Side-chain choices in a minibinder against cyclopentanol dehydrogenase

This site on bacterial cyclopentanol dehydrogenase posed a problem of mixed chemistry. Aromatic and aliphatic side chains lay beside a pair of glutamates and loops rich in glycine and serine, so a binder had to cover nonpolar surface while accommodating charges and polar backbone. All structures and binding outcomes described here were computed predictions, and none was measured in an experiment.

The target sequence: MTGKLEGKIAIITGAATGIGSATAIQFITEGAKVFATDIKQPGEKLTPVIEGNDDSLRYEIMDIRDEEAWQASLKSCITIFGHPNVLINNAGALGSGKPVHEETVEGMKAALDSNVLGMFLGMKTIIPGMIELGGGAIVNVASVWGWSGVSNNVAYQTSKGAAVMLTKNAGVTYAPNNIRVNCLLPGYVDTPMSRGVTTEEATMLVNFTPLGRRAEPHEVAPMVVFLASDEASFVAAGNFMVDGGMAAL

The starting design, a 68-residue minibinder: SPYTPEQIASQQRDLARVMQRDQVELAEIQRRKAAGEPLPGDAKREDGIPFFLMHLSAHAQYLERLAQ

In the starting model, the binder's first helix lay against the target helix carrying Glu200, Glu201 and Met204. Its second helix ran from the target's Gly196 past Leu205 and Trp145 to Leu249. Each variant was made from, and compared with, the best design up to that point, called the parent.

When the binder underwent Lys44→Trp, its complex with the target was predicted to form about as readily. Lys44, early in the second helix, had rested against the target's loop residue Gly196. Tryptophan found no lasting partner, and the binder's Arg21 lost its salt bridge to the target's Glu201. Neither lost contact appeared essential, and the parent was retained.

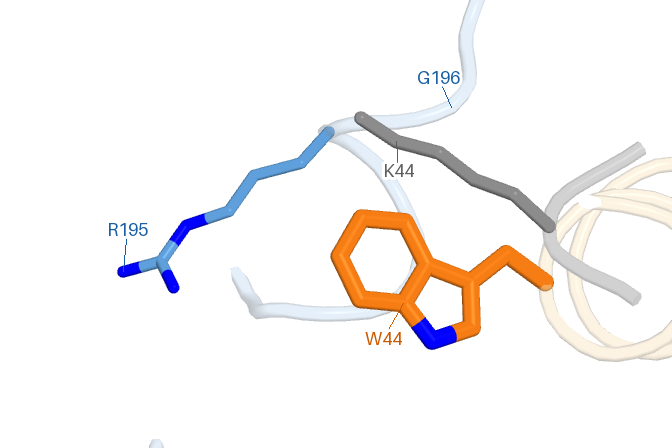
Lys44→Trp near target Arg195 and Gly196, with the old side chain gray, the new one orange and the target's residues blue. Each close-up shows one of several predicted models, with close polar atoms joined by dashes; the discussion ignores those that don't recur across predictions.

The mutation Arg45→Lys was made, and the predicted outcome for binding was a decline. From the second helix, Arg45 had hydrogen-bonded to the target's Gly196 backbone and formed a salt bridge with its Glu201. With lysine, the binder could not be placed reliably. Positive charge alone seemed insufficient, perhaps because arginine's broad guanidinium group can span partners that lysine's single amine cannot. Arginine stayed.

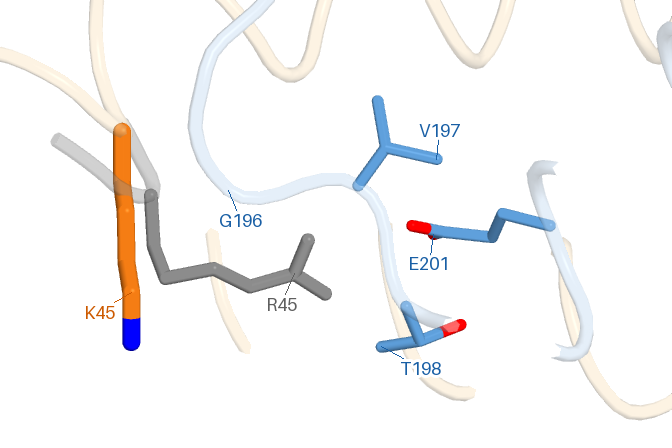
Arg45→Lys beside target Gly196, Val197, Thr198 and Glu201.

Against the parent, the Val18→Asn variant lost heavily on predicted affinity. Valine, on the first helix, had sat against the target's Met204, whereas the variant had no dependable bound arrangement. Asparagine is similar in size but polar, and a methionine side chain would probably do little to replace the water its amide must shed. The mutation was dropped.

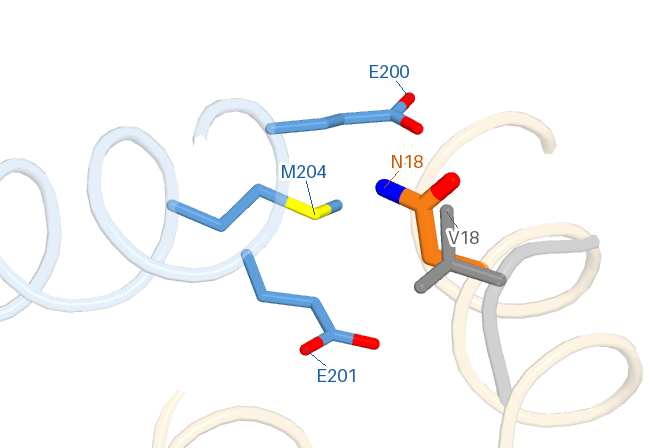
Val18→Asn overlaid on the parent's pose, with target Glu200, Glu201 and Met204.

Once Met54→Lys was introduced, the modelled interaction weakened sharply. Met54, midway along the second helix, had nestled against the target's Trp145 and Tyr156. The variant's placement was too uncertain to show new contacts. Both side chains are long and flexible, so the likely cost was burying a charge in these aromatic surroundings. Methionine was kept.

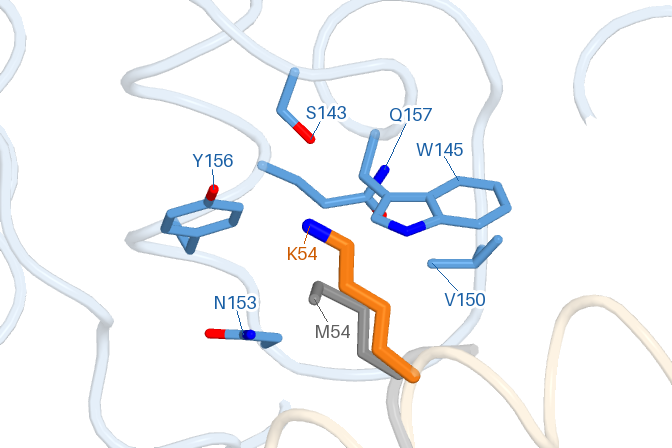
Met54→Lys overlaid on the parent's pose, among target residues including Trp145, Val150, Asn153 and Tyr156.

Variant Leu56→Lys behaved in the prediction as a severely compromised binder and was discarded. Leu56, on the second helix, had only grazed the target's Met204 and Leu205, yet lysine left no well-defined complex. Such faint contacts did not explain so large a loss, though a charge near this nonpolar surface, or a disturbance of the binder's own fold, might have been responsible.

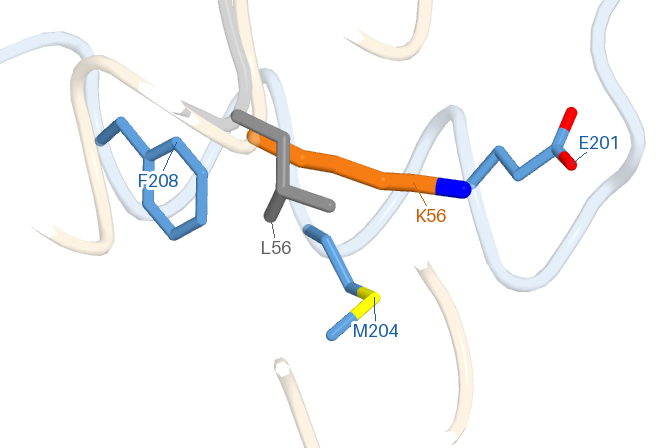
Leu56→Lys superimposed on the parent's pose, with target Glu201, Met204 and Phe208.

With Val18→Met, the complex was expected to form about as readily as the parent's. Methionine preserved valine's contact with the target's Met204 and also reached its Glu200 and Glu201. The position seemed to have room for a longer nonpolar side chain, but the extra reach brought no clear benefit, and valine remained.

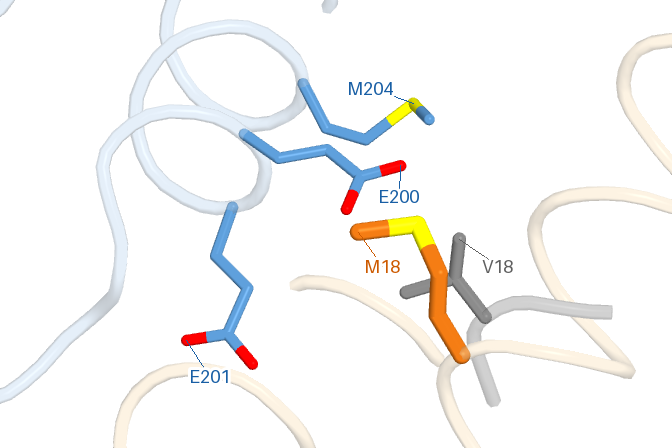
Val18→Met beside target Glu200, Glu201 and Met204.

Pro50→Ile and Gln61→Arg were made together, and the predicted result was a large improvement in binding. Both lay on the second helix. Proline had only brushed the target's Ser96 and Gly97, while isoleucine settled against these loop residues and Leu94. Arg61 kept the hydrogen bond that glutamine had made to the target's Gly149 backbone. Elsewhere, the binder's Gln30 and Ser57 gained hydrogen bonds to the target backbone at Ser96 and Ser151, respectively, and its Asp47 met the target's Leu94.

Isoleucine offers more nonpolar surface than proline and restores a backbone NH, which may have helped seat the helix, but the paired change could not assign credit. This variant became the parent.

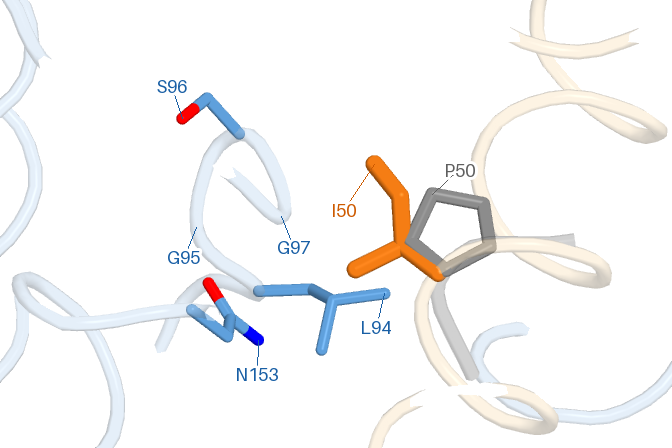
Pro50→Ile with target Leu94, Gly95, Ser96, Gly97 and Asn153.

Compared with this new parent, the Arg65→Tyr variant lost on computed affinity. Arg65, near the end of the second helix, had donated a hydrogen bond to the backbone of the target's Leu249. Tyrosine made no persistent contact, presumably because its rigid ring could not deliver a donor to the same spot. Arginine was retained.

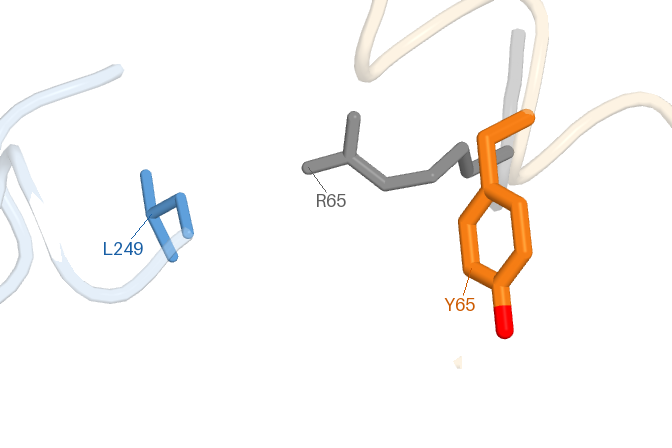
Arg65→Tyr near target Leu249.

After Ile50→Ala was introduced, the predicted interaction weakened. Where isoleucine had pressed against the target's Leu94, Ser96 and Gly97, alanine merely skimmed Gly95, Ser96, Gly97 and Asn153. Alanine also has a backbone NH and suits helices well, so this single mutation suggested that isoleucine's bulk against the loop mattered in itself. Ile50 stayed.

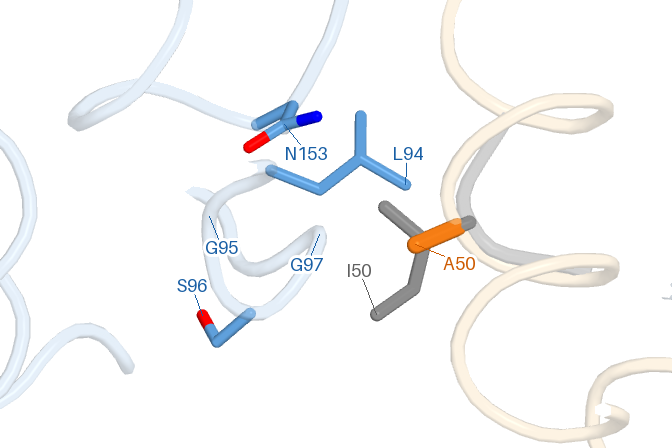
Ile50→Ala with target Leu94, Gly95, Ser96, Gly97 and Asn153.

The variant carrying Leu15→Met and Phe52→Asn was modelled as a much poorer binder and was set aside. Leu15, on the first helix, had made only glancing contact with the target's Met204, while Phe52, on the second, had covered the target's Glu201, Met204 and Leu205. No trustworthy bound structure emerged. Trading that broad ring for a small amide was the likelier cause, although neither mutation was tested alone.

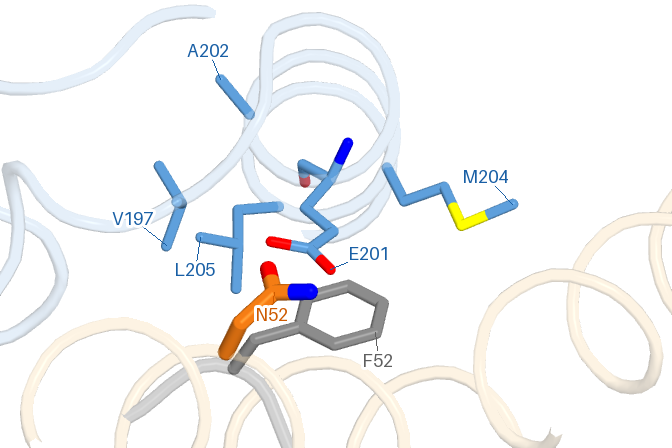
Phe52→Asn overlaid on the parent's pose, with target Val197, Glu201, Ala202, Met204 and Leu205.

When the binder underwent Val18→Ser, the complex was predicted to form less readily, and valine was kept. In this parent, valine had touched the target's Glu200 and Met204, whereas serine reached only Met204. Taken with the asparagine and methionine results, this suggested a preference for a nonpolar side chain, with some latitude in length.

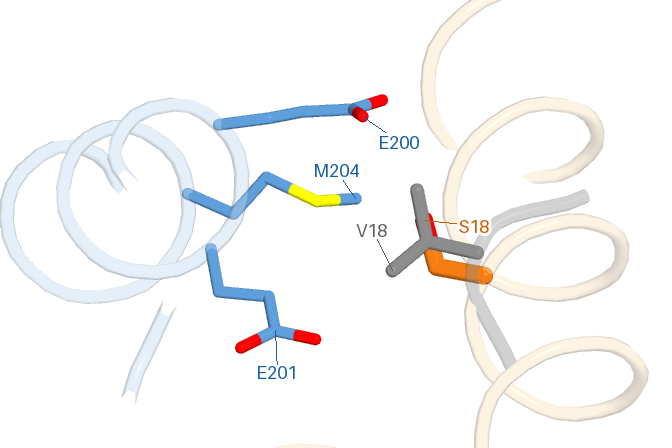
Val18→Ser beside target Glu200, Glu201 and Met204.

The mutation Leu56→Ala was made, and the computed outcome for binding was an improvement. Leucine had held no consistent target contact in this parent, but alanine lay against the target's Phe208. The binder's Leu15, Phe52 and His55 also gained contact with that ring. The smaller side chain probably let its neighbors close around Phe208, which neither leucine nor the long, charged lysine would easily allow. Ala56 was carried forward in the new parent.

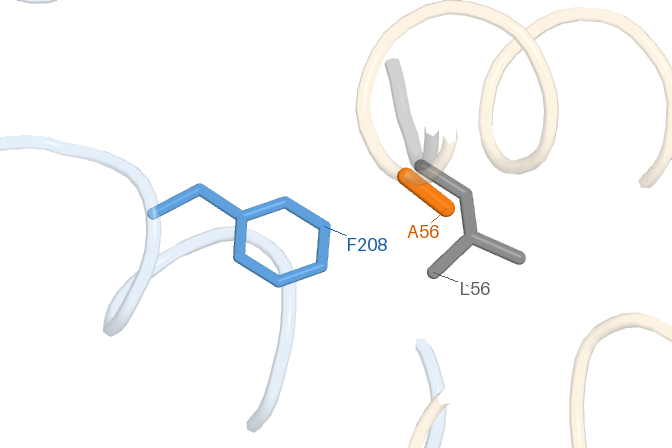
Leu56→Ala beside target Phe208.

Against that parent, the variant with His55→Phe and Arg61→Gln roughly tied on predicted affinity. His55, on the second helix, had hydrogen-bonded to the target's Trp145 while lying against it, Leu205, Phe208 and Met246. Phenylalanine lost the bond, kept those neighbors and added the target's Gly187 and Tyr188. Gln61 lacked arginine's bond to the target's Gly149 and only skirted that loop, while the binder's Ser57 exchanged packing against the target's Ser151 for another hydrogen bond. Gains and losses may have offset each other, and the parent stood.

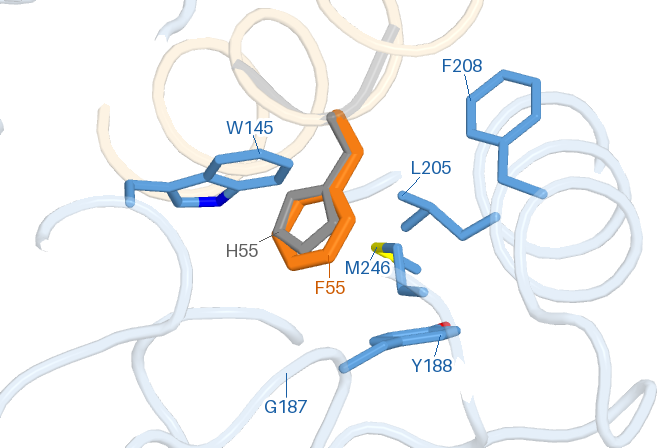
His55→Phe among target Trp145, Gly187, Tyr188, Leu205, Phe208 and Met246.

Once Arg45→Glu and Arg61→His were introduced, the modelled interaction weakened greatly. Glu45 lost arginine's links to the target's Gly196 and Glu201 and found no stable replacement. His61 bonded to the target's Ser151 instead of Gly149. The binder's Lys44 left the target's Arg195 to pair with Glu201, and the first helix shifted its contacts, with Leu15 moving from target Phe208 to Met204. Repulsion between Glu45 and the target's Glu201 was a plausible cause, though His61 may have contributed. Neither mutation was kept.

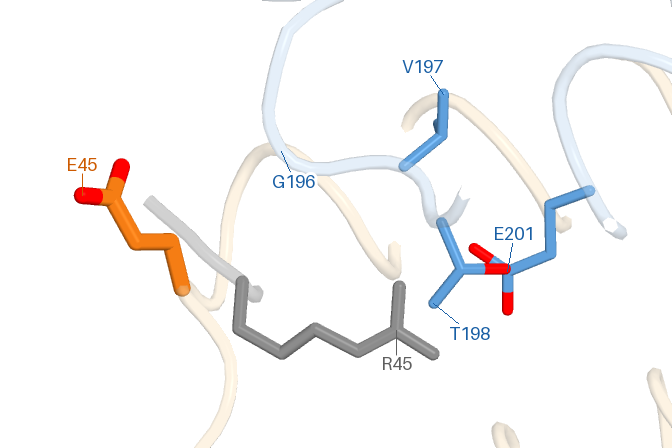
Arg45→Glu beside target Gly196, Val197, Thr198 and Glu201.

The variant combining Ala56→Phe and Ser57→Leu behaved as a far weaker binder in the prediction and was dropped. Phe56 had no sustained target contact, and the binder's Leu15 and Phe52 lost the target's Phe208, which now met binder Ala58. Leu57 still touched the target's Ser151 but lacked serine's bond to its backbone, and the binder's Arg61 released target Gly149. The binder's Asp14 also came near the like-charged target Glu200. Crowding seemed to have shifted the interface, but either larger side chain could have caused it.

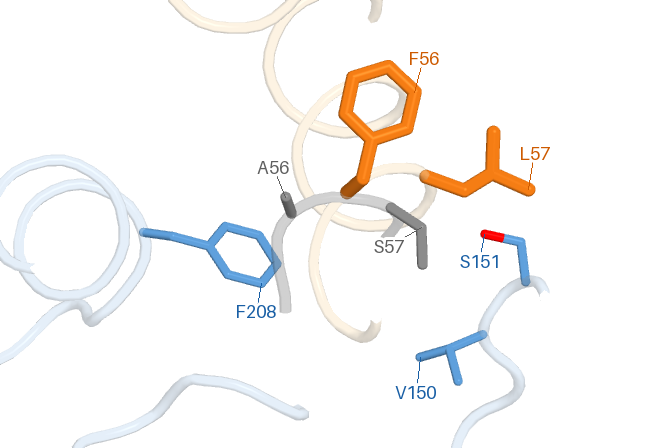
Ala56→Phe and Ser57→Leu with target Val150, Ser151 and Phe208.

With Lys44→His, the complex was expected to form about as readily as before. Histidine kept lysine's contacts with the target's Arg195 and Gly196 and added a hydrogen bond to the Arg195 backbone. Such a bond may gain little when it merely replaces one to water. As with tryptophan, the position appeared tolerant, and the parent was unchanged.

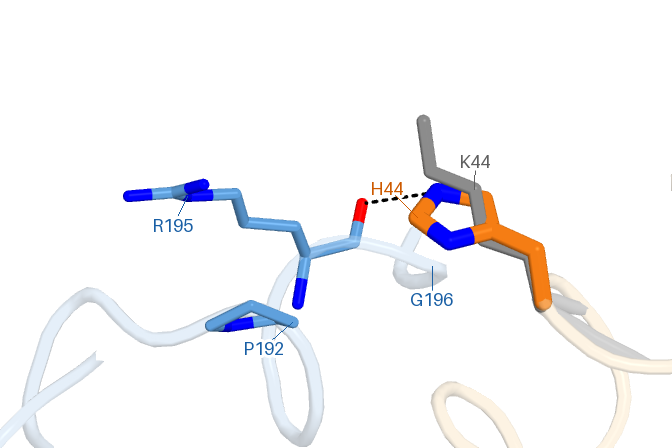
Lys44→His near target Pro192, Arg195 and Gly196.

Phe52→Arg and Arg61→Lys were made together, and the predicted outcome was a steep decline in binding. Phe52 had lain across the target's Glu201, Met204, Leu205 and Phe208, and Arg61 had bonded to the target's Gly149 backbone. The variant could not be positioned with any certainty. Burying a charge in that largely nonpolar patch probably cost more than Glu201 could repay, although the effect of Lys61 was not separated. Both mutations were rejected.

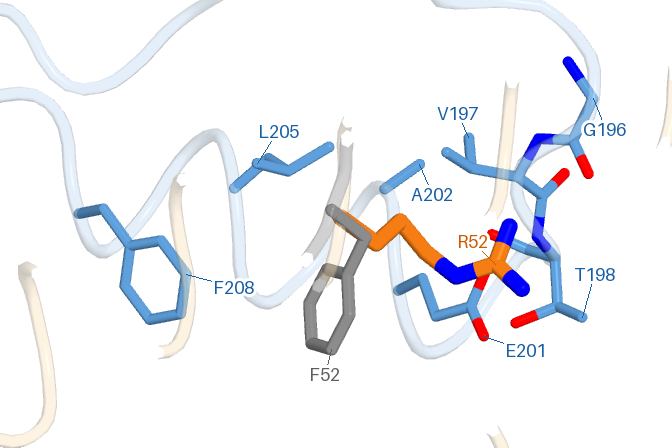
Phe52→Arg superimposed on the parent's pose, with target residues including Val197, Glu201, Leu205 and Phe208.

Set against the parent, the variant with Lys44→Arg and Ser57→Asp came out about level on computed affinity and was not adopted. Arg44 stayed against the target's Arg195 and bonded to its backbone but no longer touched Gly196. Asp57 preserved serine's contacts with the target's Ser151, added a hydrogen bond to its side chain and reached target Val150. A short hydrogen-bonding residue seemed compatible with this loop, though the added contacts brought no net gain.

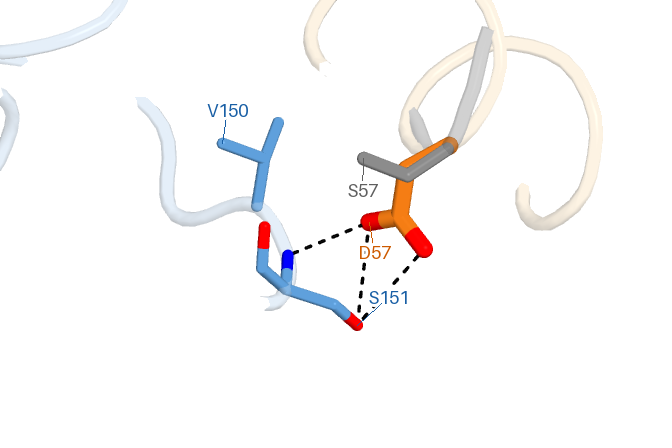
Ser57→Asp beside target Val150 and Ser151.

The best design overall carried Pro50→Ile, Leu56→Ala and Gln61→Arg. It was predicted to bind far better than the starting design, and its interface was modelled with confidence.

Its sequence: SPYTPEQIASQQRDLARVMQRDQVELAEIQRRKAAGEPLPGDAKREDGIIFFLMHASAHARYLERLAQ

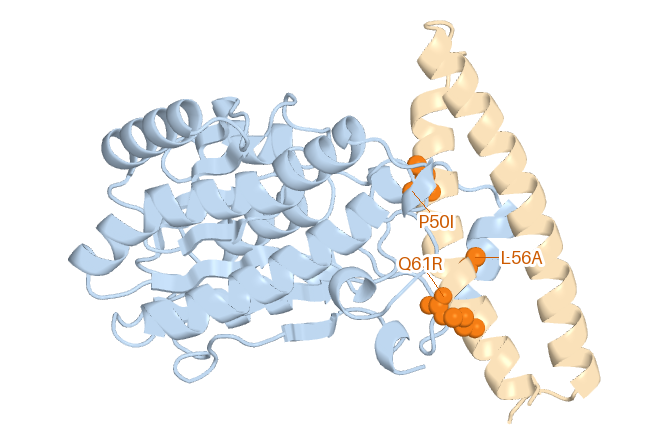
The whole final complex, with the target pale blue, the binder pale orange and the changed side chains Ile50, Ala56 and Arg61 as orange spheres.

The predictions favored a nonpolar center on the binder: an aromatic ring at position 52 against the target's Met204, Leu205 and Phe208, methionine at 54 against target Trp145 and Tyr156, and valine or methionine at 18 over target Met204. The binder's Phe51 also lay in this center but was never varied. Size preferences were local, with bulky isoleucine favored at binder position 50, against the target's Leu94 loop, and small alanine at 56, beside target Phe208.

Around that center, the predictions favored arginine at binder position 45, bridging the target's Gly196 and Glu201, and at 65, reaching the backbone of target Leu249. Binder position 44 accepted varied side chains. Paired mutations gave weaker support for histidine or phenylalanine at 55 and a short polar residue at 57, and left the contribution of 61 unresolved. On this evidence, the binder changes to avoid were polar residues at 18 or 52, lysine at 54 or 56, added bulk at 56 and 57 together, a smaller side chain at 50, and loss of arginine at 45 or 65.